# Side-chain substitutions in a minibinder against a bacterial response regulator

The target was a bacterial two-component DNA-binding response regulator.

Target sequence: MSGEKILLVDDEKDILEYFGKALKREGFRVLTAENGEDSLVLAKRELPDLIVLDVIMQGMDGGEVAQILRETKETVNIPVIFLSAAVQENNEGIVKRYMYIAKVTPIVQIIAKIKEILRNGRVNG

Starting minibinder: QLHFPDPEDLDLDDSKVYLKILFKSALIALKSIPKEGEKALSNFIAAVKQYIKVLAVYERRKNQ

Predicted structure:
Amino acid sequence: MSGEKILLVDDEKDILEYFGKALKREGFRVLTAENGEDSLVLAKRELPDLIVLDVIMQGMDGGEVAQILRETKETVNIPVIFLSAAVQENNEGIVKRYMYIAKVTPIVQIIAKIKEILRNGRVNG
Amino acid sequence: QLHFPDPEDLDLDDSKVYLKILFKSALIALKSIPKEGEKALSNFIAAVKQYIKVLAVYERRKNQ
Repeated sequence: MSGEKILLVDDEKDILEYFGKALKREGFRVLTAENGEDSLVLAKRELPDLIVLDVIMQGMDGGEVAQILRETKETVNIPVIFLSAAVQENNEGIVKRYMYIAKVTPIVQIIAKIKEILRNGRVNG
Repeated sequence: QLHFPDPEDLDLDDSKVYLKILFKSALIALKSIPKEGEKALSNFIAAVKQYIKVLAVYERRKNQ
């Protein structure tokens, strides 16, 4: 079912627009936050189905955001995907139970991963 | 192995942002060479090659 709510977190507006446009085209509802503090407020208020989270941000970084989300009753079960400017051997991987995807990855692949995670969450494997 | 979008699939606005993403990724790879050696160098080269490809398509379209 289209219409899942995605919270997209990145401290650069043009990057939020770049990824946000593609997600909206796929039928997602998109919320954006430009910093870690705002992302936490929005996550608790709006209860998105998935959070796409920049790793490297000014102030509160992505790791700090993810930790707080896991410690907060309302948001503990919301899946998180990290997007990173850092490139690894492959476009994606799992580190400490989190999915990391390189920002250079074709948007279609990022969207496919988002859909996969939302599907698996509904199966409750 | 890293996969990149086809530069022809990016419109002008997307290309501008994507070039920024590639530049940041290249800088991080470059800074990682002392610690990670050949792997970081390979990532740096890949990002720079892609940057050149995307820039060429961007400049061609901007001038049309």

All structures and binding outcomes here were computed, not measured.

## V17M

The first candidate put methionine in place of V17, which lay in the binder's first helix against target D14, I15 and Y18. It was far less likely to bind than the starting design, by the model. No reliable binding mode emerged; the longer side chain may have outgrown a site suited to compact valine.

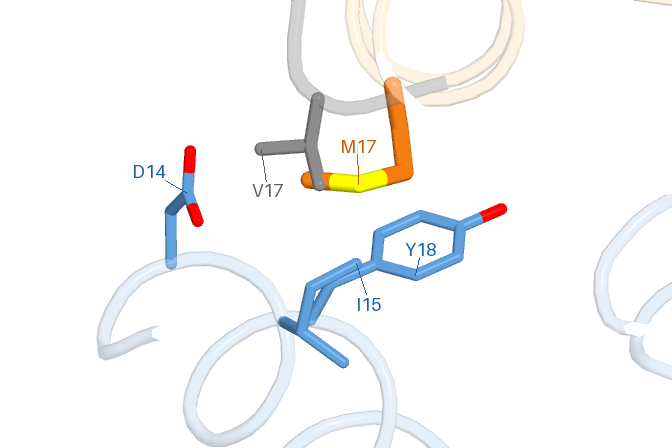
V17M beside target D14, I15 and Y18, with the old side chain gray, the new one orange and target residues blue. In every panel, a dashed line is a polar contact in that particular model; the text follows the consensus of the predictions, so the two can differ.

## F4P and K39S

Binder F4, in the N-terminal loop, rested on target V104, and K39, in the second helix, formed a salt bridge with target E89. Changing them to proline and serine was predicted to be strongly deleterious. The complex could not be modelled with confidence, and losing either the aromatic ring or the charge could have been responsible.

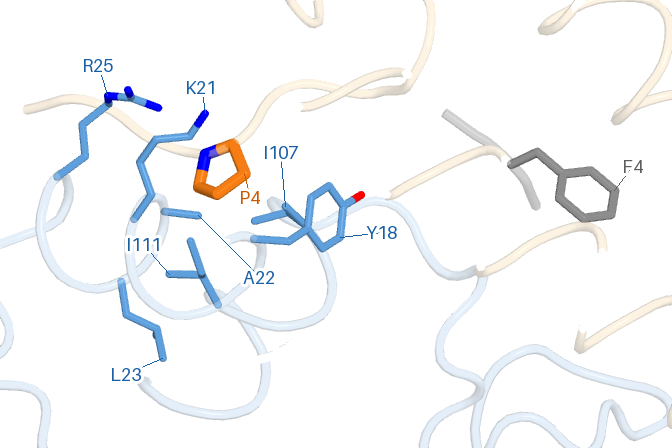
F4P laid onto the incumbent's pose, with target residues including Y18, K21 and I107.

## D14Y

Tyrosine replaced the binder's D14, a first-helix residue that touched target Y18 and paired with target K21. The candidate was a much poorer predicted binder, with no dependable placement on the target. The ring's bulk, perhaps together with the loss of negative charge, was a plausible cause.

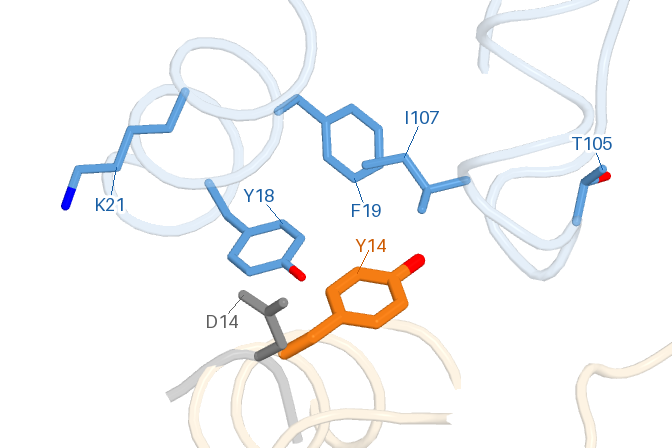
D14Y with target Y18, F19, K21, T105 and I107.

## V17Y

Binder V17, seated against target D14, I15 and Y18, was next exchanged for tyrosine. This design was predicted to bind far more weakly, and its position on the target was uncertain. As with methionine, the result suggested little room for a larger side chain.

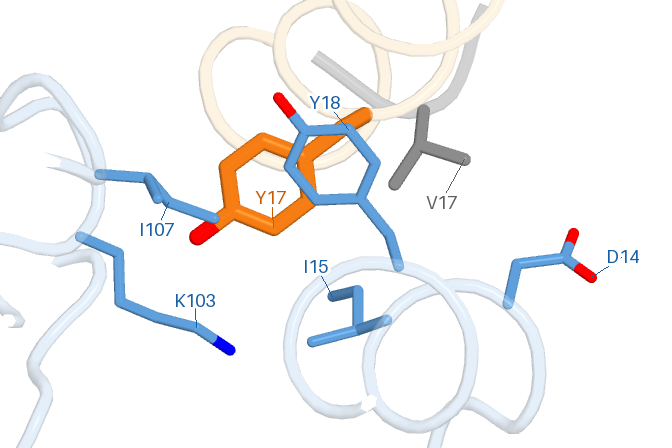
V17Y among target D14, I15, Y18, K103 and I107.

## K20E

K20, in the binder's first helix, formed salt bridges with target E12 and D14. Reversing its charge with glutamate made binding far less likely, by the model. No convincing complex was found, probably because the new carboxylate was repelled by this acidic patch.

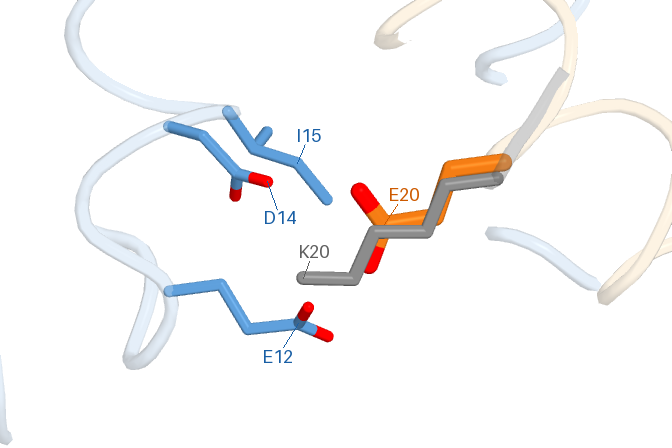
K20E laid onto the incumbent's pose, near target E12, D14 and I15.

## V17I and L22V

This candidate enlarged binder V17, which met target D14, I15 and Y18, and shortened L22, which met target V104 from the same helix. The pair was predicted to be highly deleterious and gave no trustworthy interface. Crowding at position 17 or poorer packing at 22 could explain this. The starting design remained the incumbent.

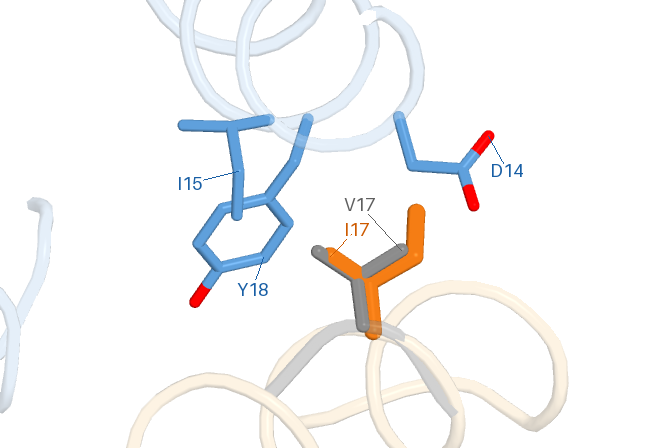
V17I beside target D14, I15 and Y18.

## Q1P and I28V

Proline replaced binder Q1, whose backbone hydrogen-bonded to target E89 and N90, and valine replaced I28, which lay on target A85 and A86 from the first helix. Together they were predicted to be neutral and were not kept. P1 only grazed the target and binder L2 lost contact with target N91, while V28 still reached both alanines. The terminal hydrogen bonds therefore seemed dispensable.

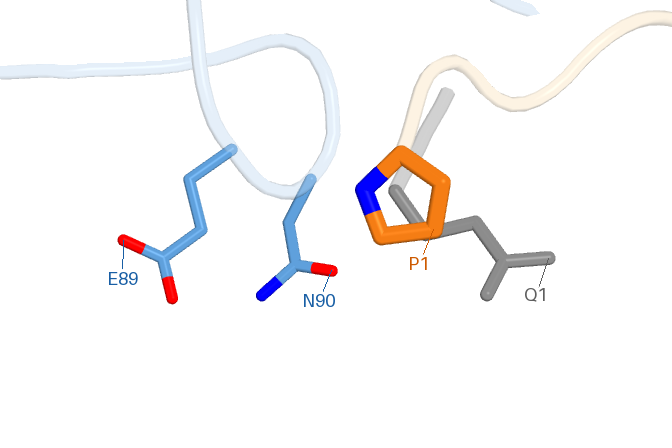
Q1P with target E89 and N90.

## H3Q

H3, in the binder's N-terminal loop, hydrogen-bonded through its backbone to target N91. With glutamine there, the candidate was predicted to bind more tightly and became the incumbent. Q3 kept the backbone bond and added a hydrogen bond to target Q109. Its flexible amide, able to donate and accept, may have suited this polar site better than the histidine ring.

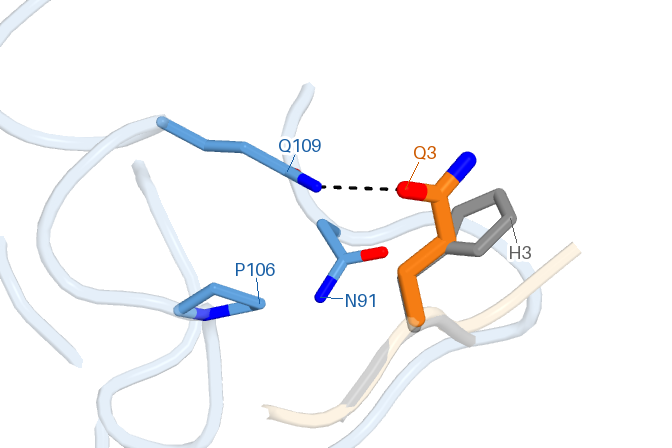
H3Q with target N91, P106 and Q109.

## N43D and A47L

In the binder's second helix, aspartate replaced N43, which touched target V87 and hydrogen-bonded to its backbone, and leucine replaced A47, which had no consistent target contact. The result was a far better predicted binder, and both substitutions were carried forward with H3Q.

D43 stayed against V87 without the hydrogen bond, while L47 reached target V87 and V104. Leucine probably buried nonpolar surface that alanine was too short to cover, although neither substitution was tested alone.

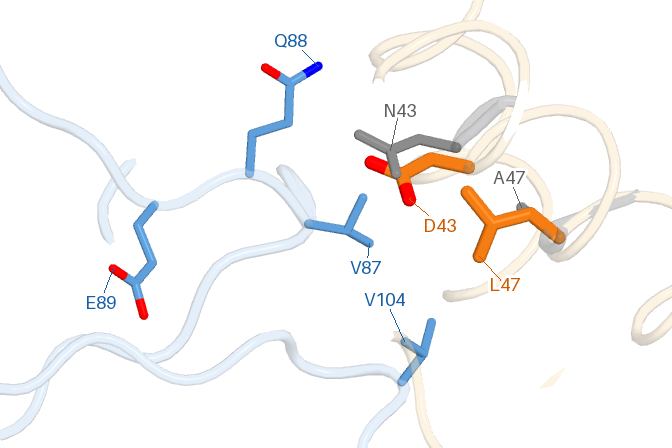
N43D and A47L with target V87, Q88, E89 and V104.

## Q3D and L41E

Acidic residues replaced binder Q3, the hydrogen-bond partner of target Q109, and L41, a second-helix residue without lasting target contact. Predicted binding was essentially unchanged, so the incumbent stood. D3 merely brushed target V104, T105, P106 and Q109, and E41 found no stable partner. The Q109 bond was apparently not essential in this background.

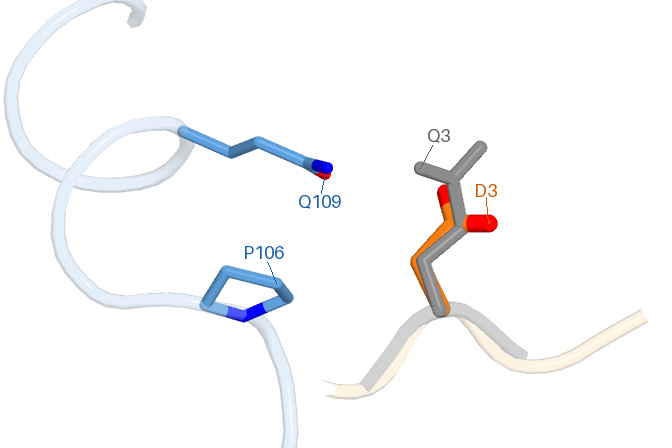
Q3D beside target P106 and Q109.

## I28V

Binder I28, in contact with target A85 and A86, was now shortened to valine on its own. The candidate was predicted to bind more weakly than the incumbent. V28 retained A86 but lost A85, suggesting that isoleucine's extra carbon improved the fit. The same substitution had been tolerated alongside Q1P in the starting design, so its cost seemed to depend on context.

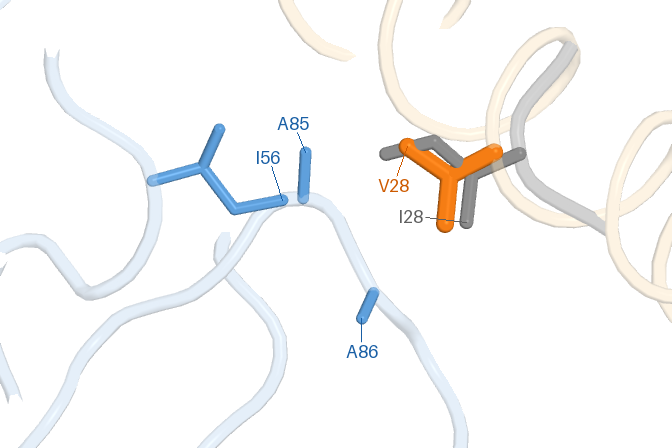
I28V with target I56, A85 and A86.

## I28V and L47Y

Valine again replaced binder I28 over target A85 and A86, while tyrosine replaced L47, which spanned target V87 and V104. This combination was a poorer predicted binder. V28 touched target I56 as well as both alanines, but Y47 kept only V104. Binder L2 also left V87, and binder S25 lost its hydrogen bond to the A85 backbone. The ring may have shifted the interface, though I28V alone had already carried a cost.

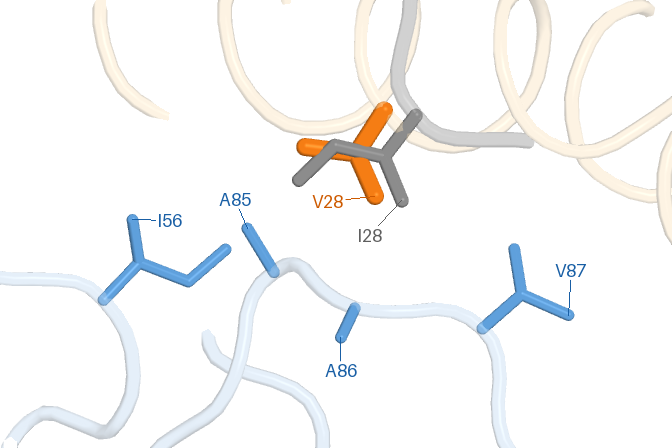
I28V with target I56, A85, A86 and V87.

## K20M

Methionine removed the charge of binder K20, the salt-bridge partner of target E12 and D14. The substitution was predicted to be neutral and was not adopted. M20 settled against target I15, and this nonpolar contact may have offset the lost ion pairs. In that light, K20E had probably suffered more from repulsion than from missing salt bridges.

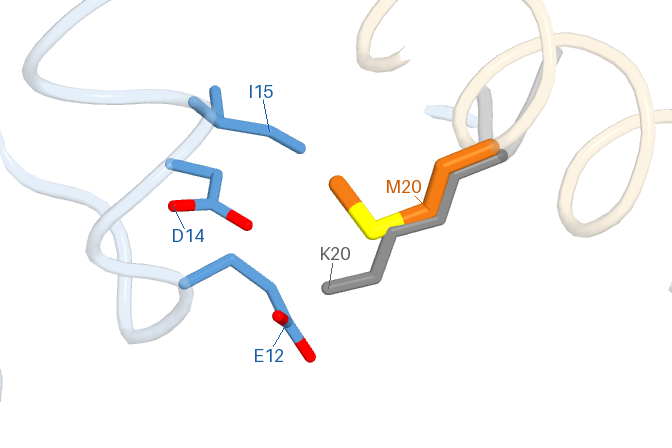
K20M near target E12, D14 and I15.

## D14N and L22K

Binder D14, which engaged target Y18 and K21, became asparagine, and L22, which leaned on target V104, became lysine. By the model, binding was far less likely, and no credible complex resulted. Placing a charge against a nonpolar valine may have been costly, but so might neutralizing position 14.

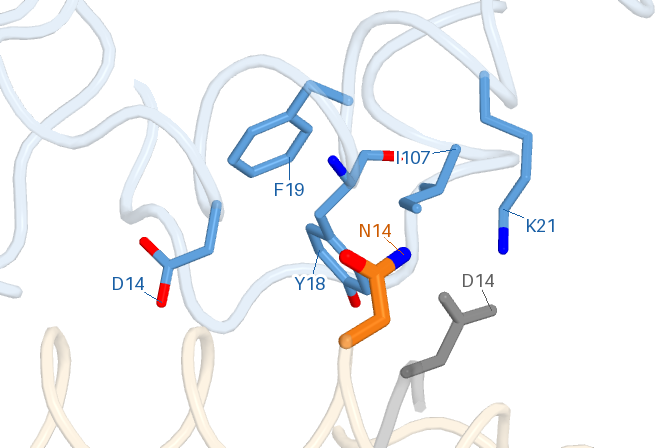
D14N laid onto the incumbent's pose, with target residues including Y18, F19 and K21.

## K49S and R60K

Neither K49 nor R60, both in the binder's second helix, made persistent contact with the target. Changing them to serine and lysine left predicted binding about the same, and the incumbent was retained. The new residues also stayed out of the interface, which probably explained the indifference.

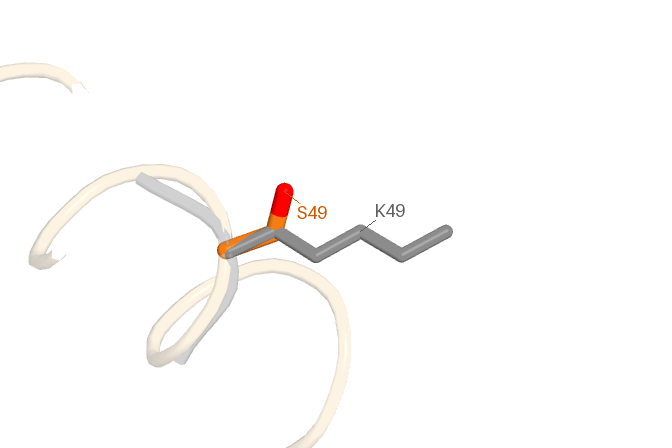
K49S, with no target residue near enough to be drawn.

## D14E

Glutamate lengthened binder D14, which lay against target Y18 and formed a salt bridge with target K21. The change was predicted to be neutral and was not kept. E14 held the Y18 contact but not the salt bridge. That ion pair thus appeared dispensable, leaving bulk or the loss of nearby negative charge as likelier explanations for D14Y.

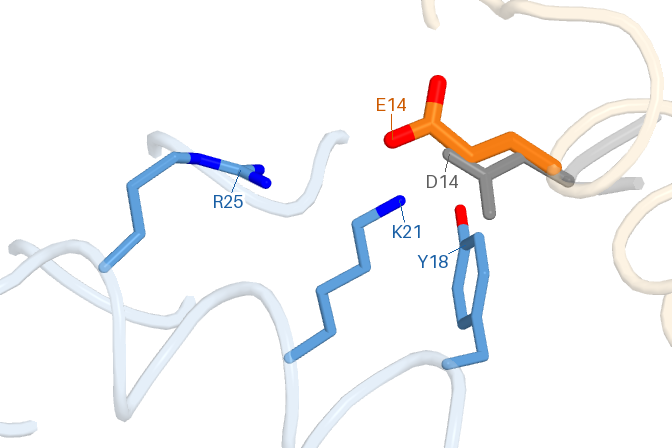
D14E with target Y18, K21 and R25.

## F4W and L47Q

Tryptophan replaced binder F4 on target V104, and glutamine replaced L47 on target V87 and V104. The candidate was predicted to bind much more weakly. W4 still met V104, but Q47 only skimmed V87, and backbone hydrogen bonds gained from binder Q1 and Q3 to target N90 and N91 did not compensate. Loss of leucine's hydrophobic contacts was the likelier cause, though a cost from tryptophan could not be excluded.

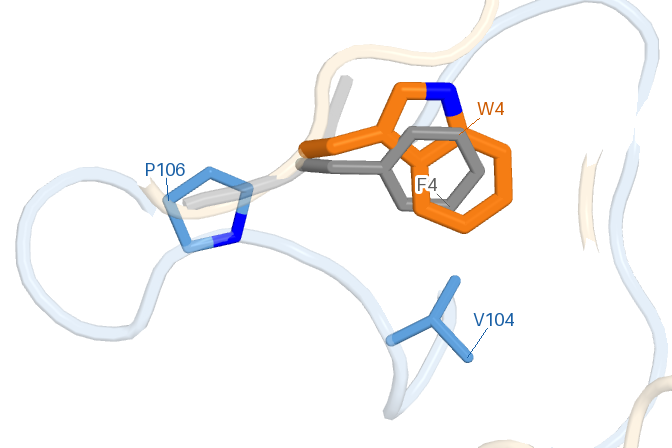
F4W beside target V104 and P106.

## Q3D and Y18K

Binder Q3, bonded to target Q109, became aspartate. The binder's Y18, which covered target V104 from the first helix and hydrogen-bonded to its backbone, became lysine. The pair was predicted to be severely deleterious and yielded no reliable bound structure. Because Q3D had been tolerated alongside L41E, losing the tyrosine was the more probable cause.

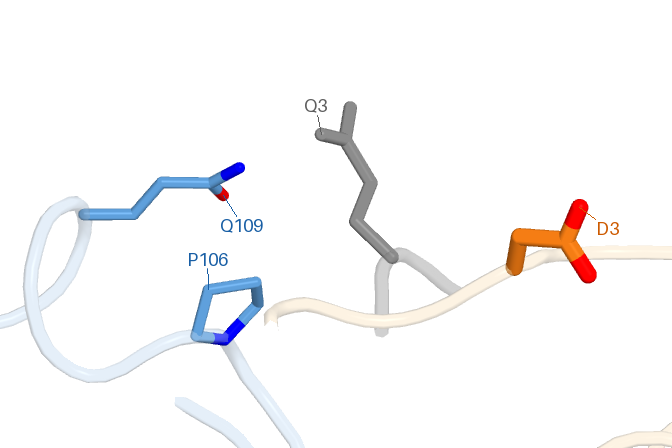
Q3D laid onto the incumbent's pose, near target P106 and Q109.

## The resulting design

The best design carried H3Q, N43D and A47L. It was a far better predicted binder than the starting design, and its interface was modelled with confidence.

Final sequence: QLQFPDPEDLDLDDSKVYLKILFKSALIALKSIPKEGEKALSDFIALVKQYIKVLAVYERRKNQ

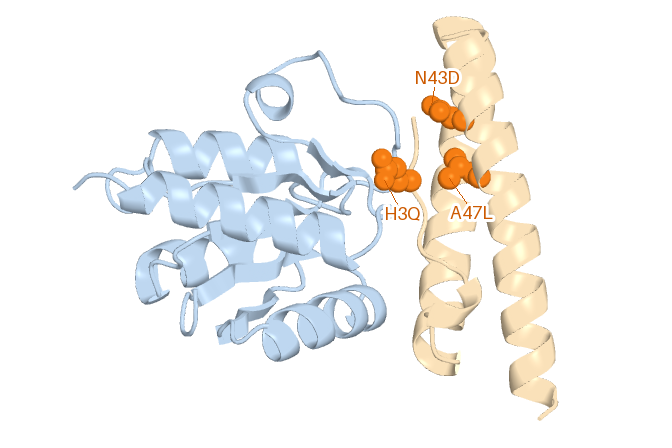
The final complex, with the target pale blue, the binder pale orange and the side chains changed by H3Q, N43D and A47L as orange spheres.

## What this target wants from a binder

The predictions favored closely fitted hydrophobic side chains along the binder's first helix: compact V17 against target I15 and Y18, binder Y18 and L22 on target V104, and I28 over target A85 and A86. On the second helix they favored L47 across target V87 and V104, introduced together with D43. Binder I21, K24 and S25 supplied packing, a salt bridge and a hydrogen bond to the target backbone, respectively, but were never varied.

Polar positions on the binder allowed more choice: aspartate or glutamate at 14, and lysine or methionine at 20. In the loop, glutamine was preferred to histidine at 3, next to F4 on target V104.

The predictions argued against larger residues at binder position 17, tyrosine at 14, an acid at 20 and, in the final background, valine at 28. On the less certain evidence of paired substitutions, they also disfavored proline at 4, lysine at 18 or 22, and glutamine or tyrosine at 47.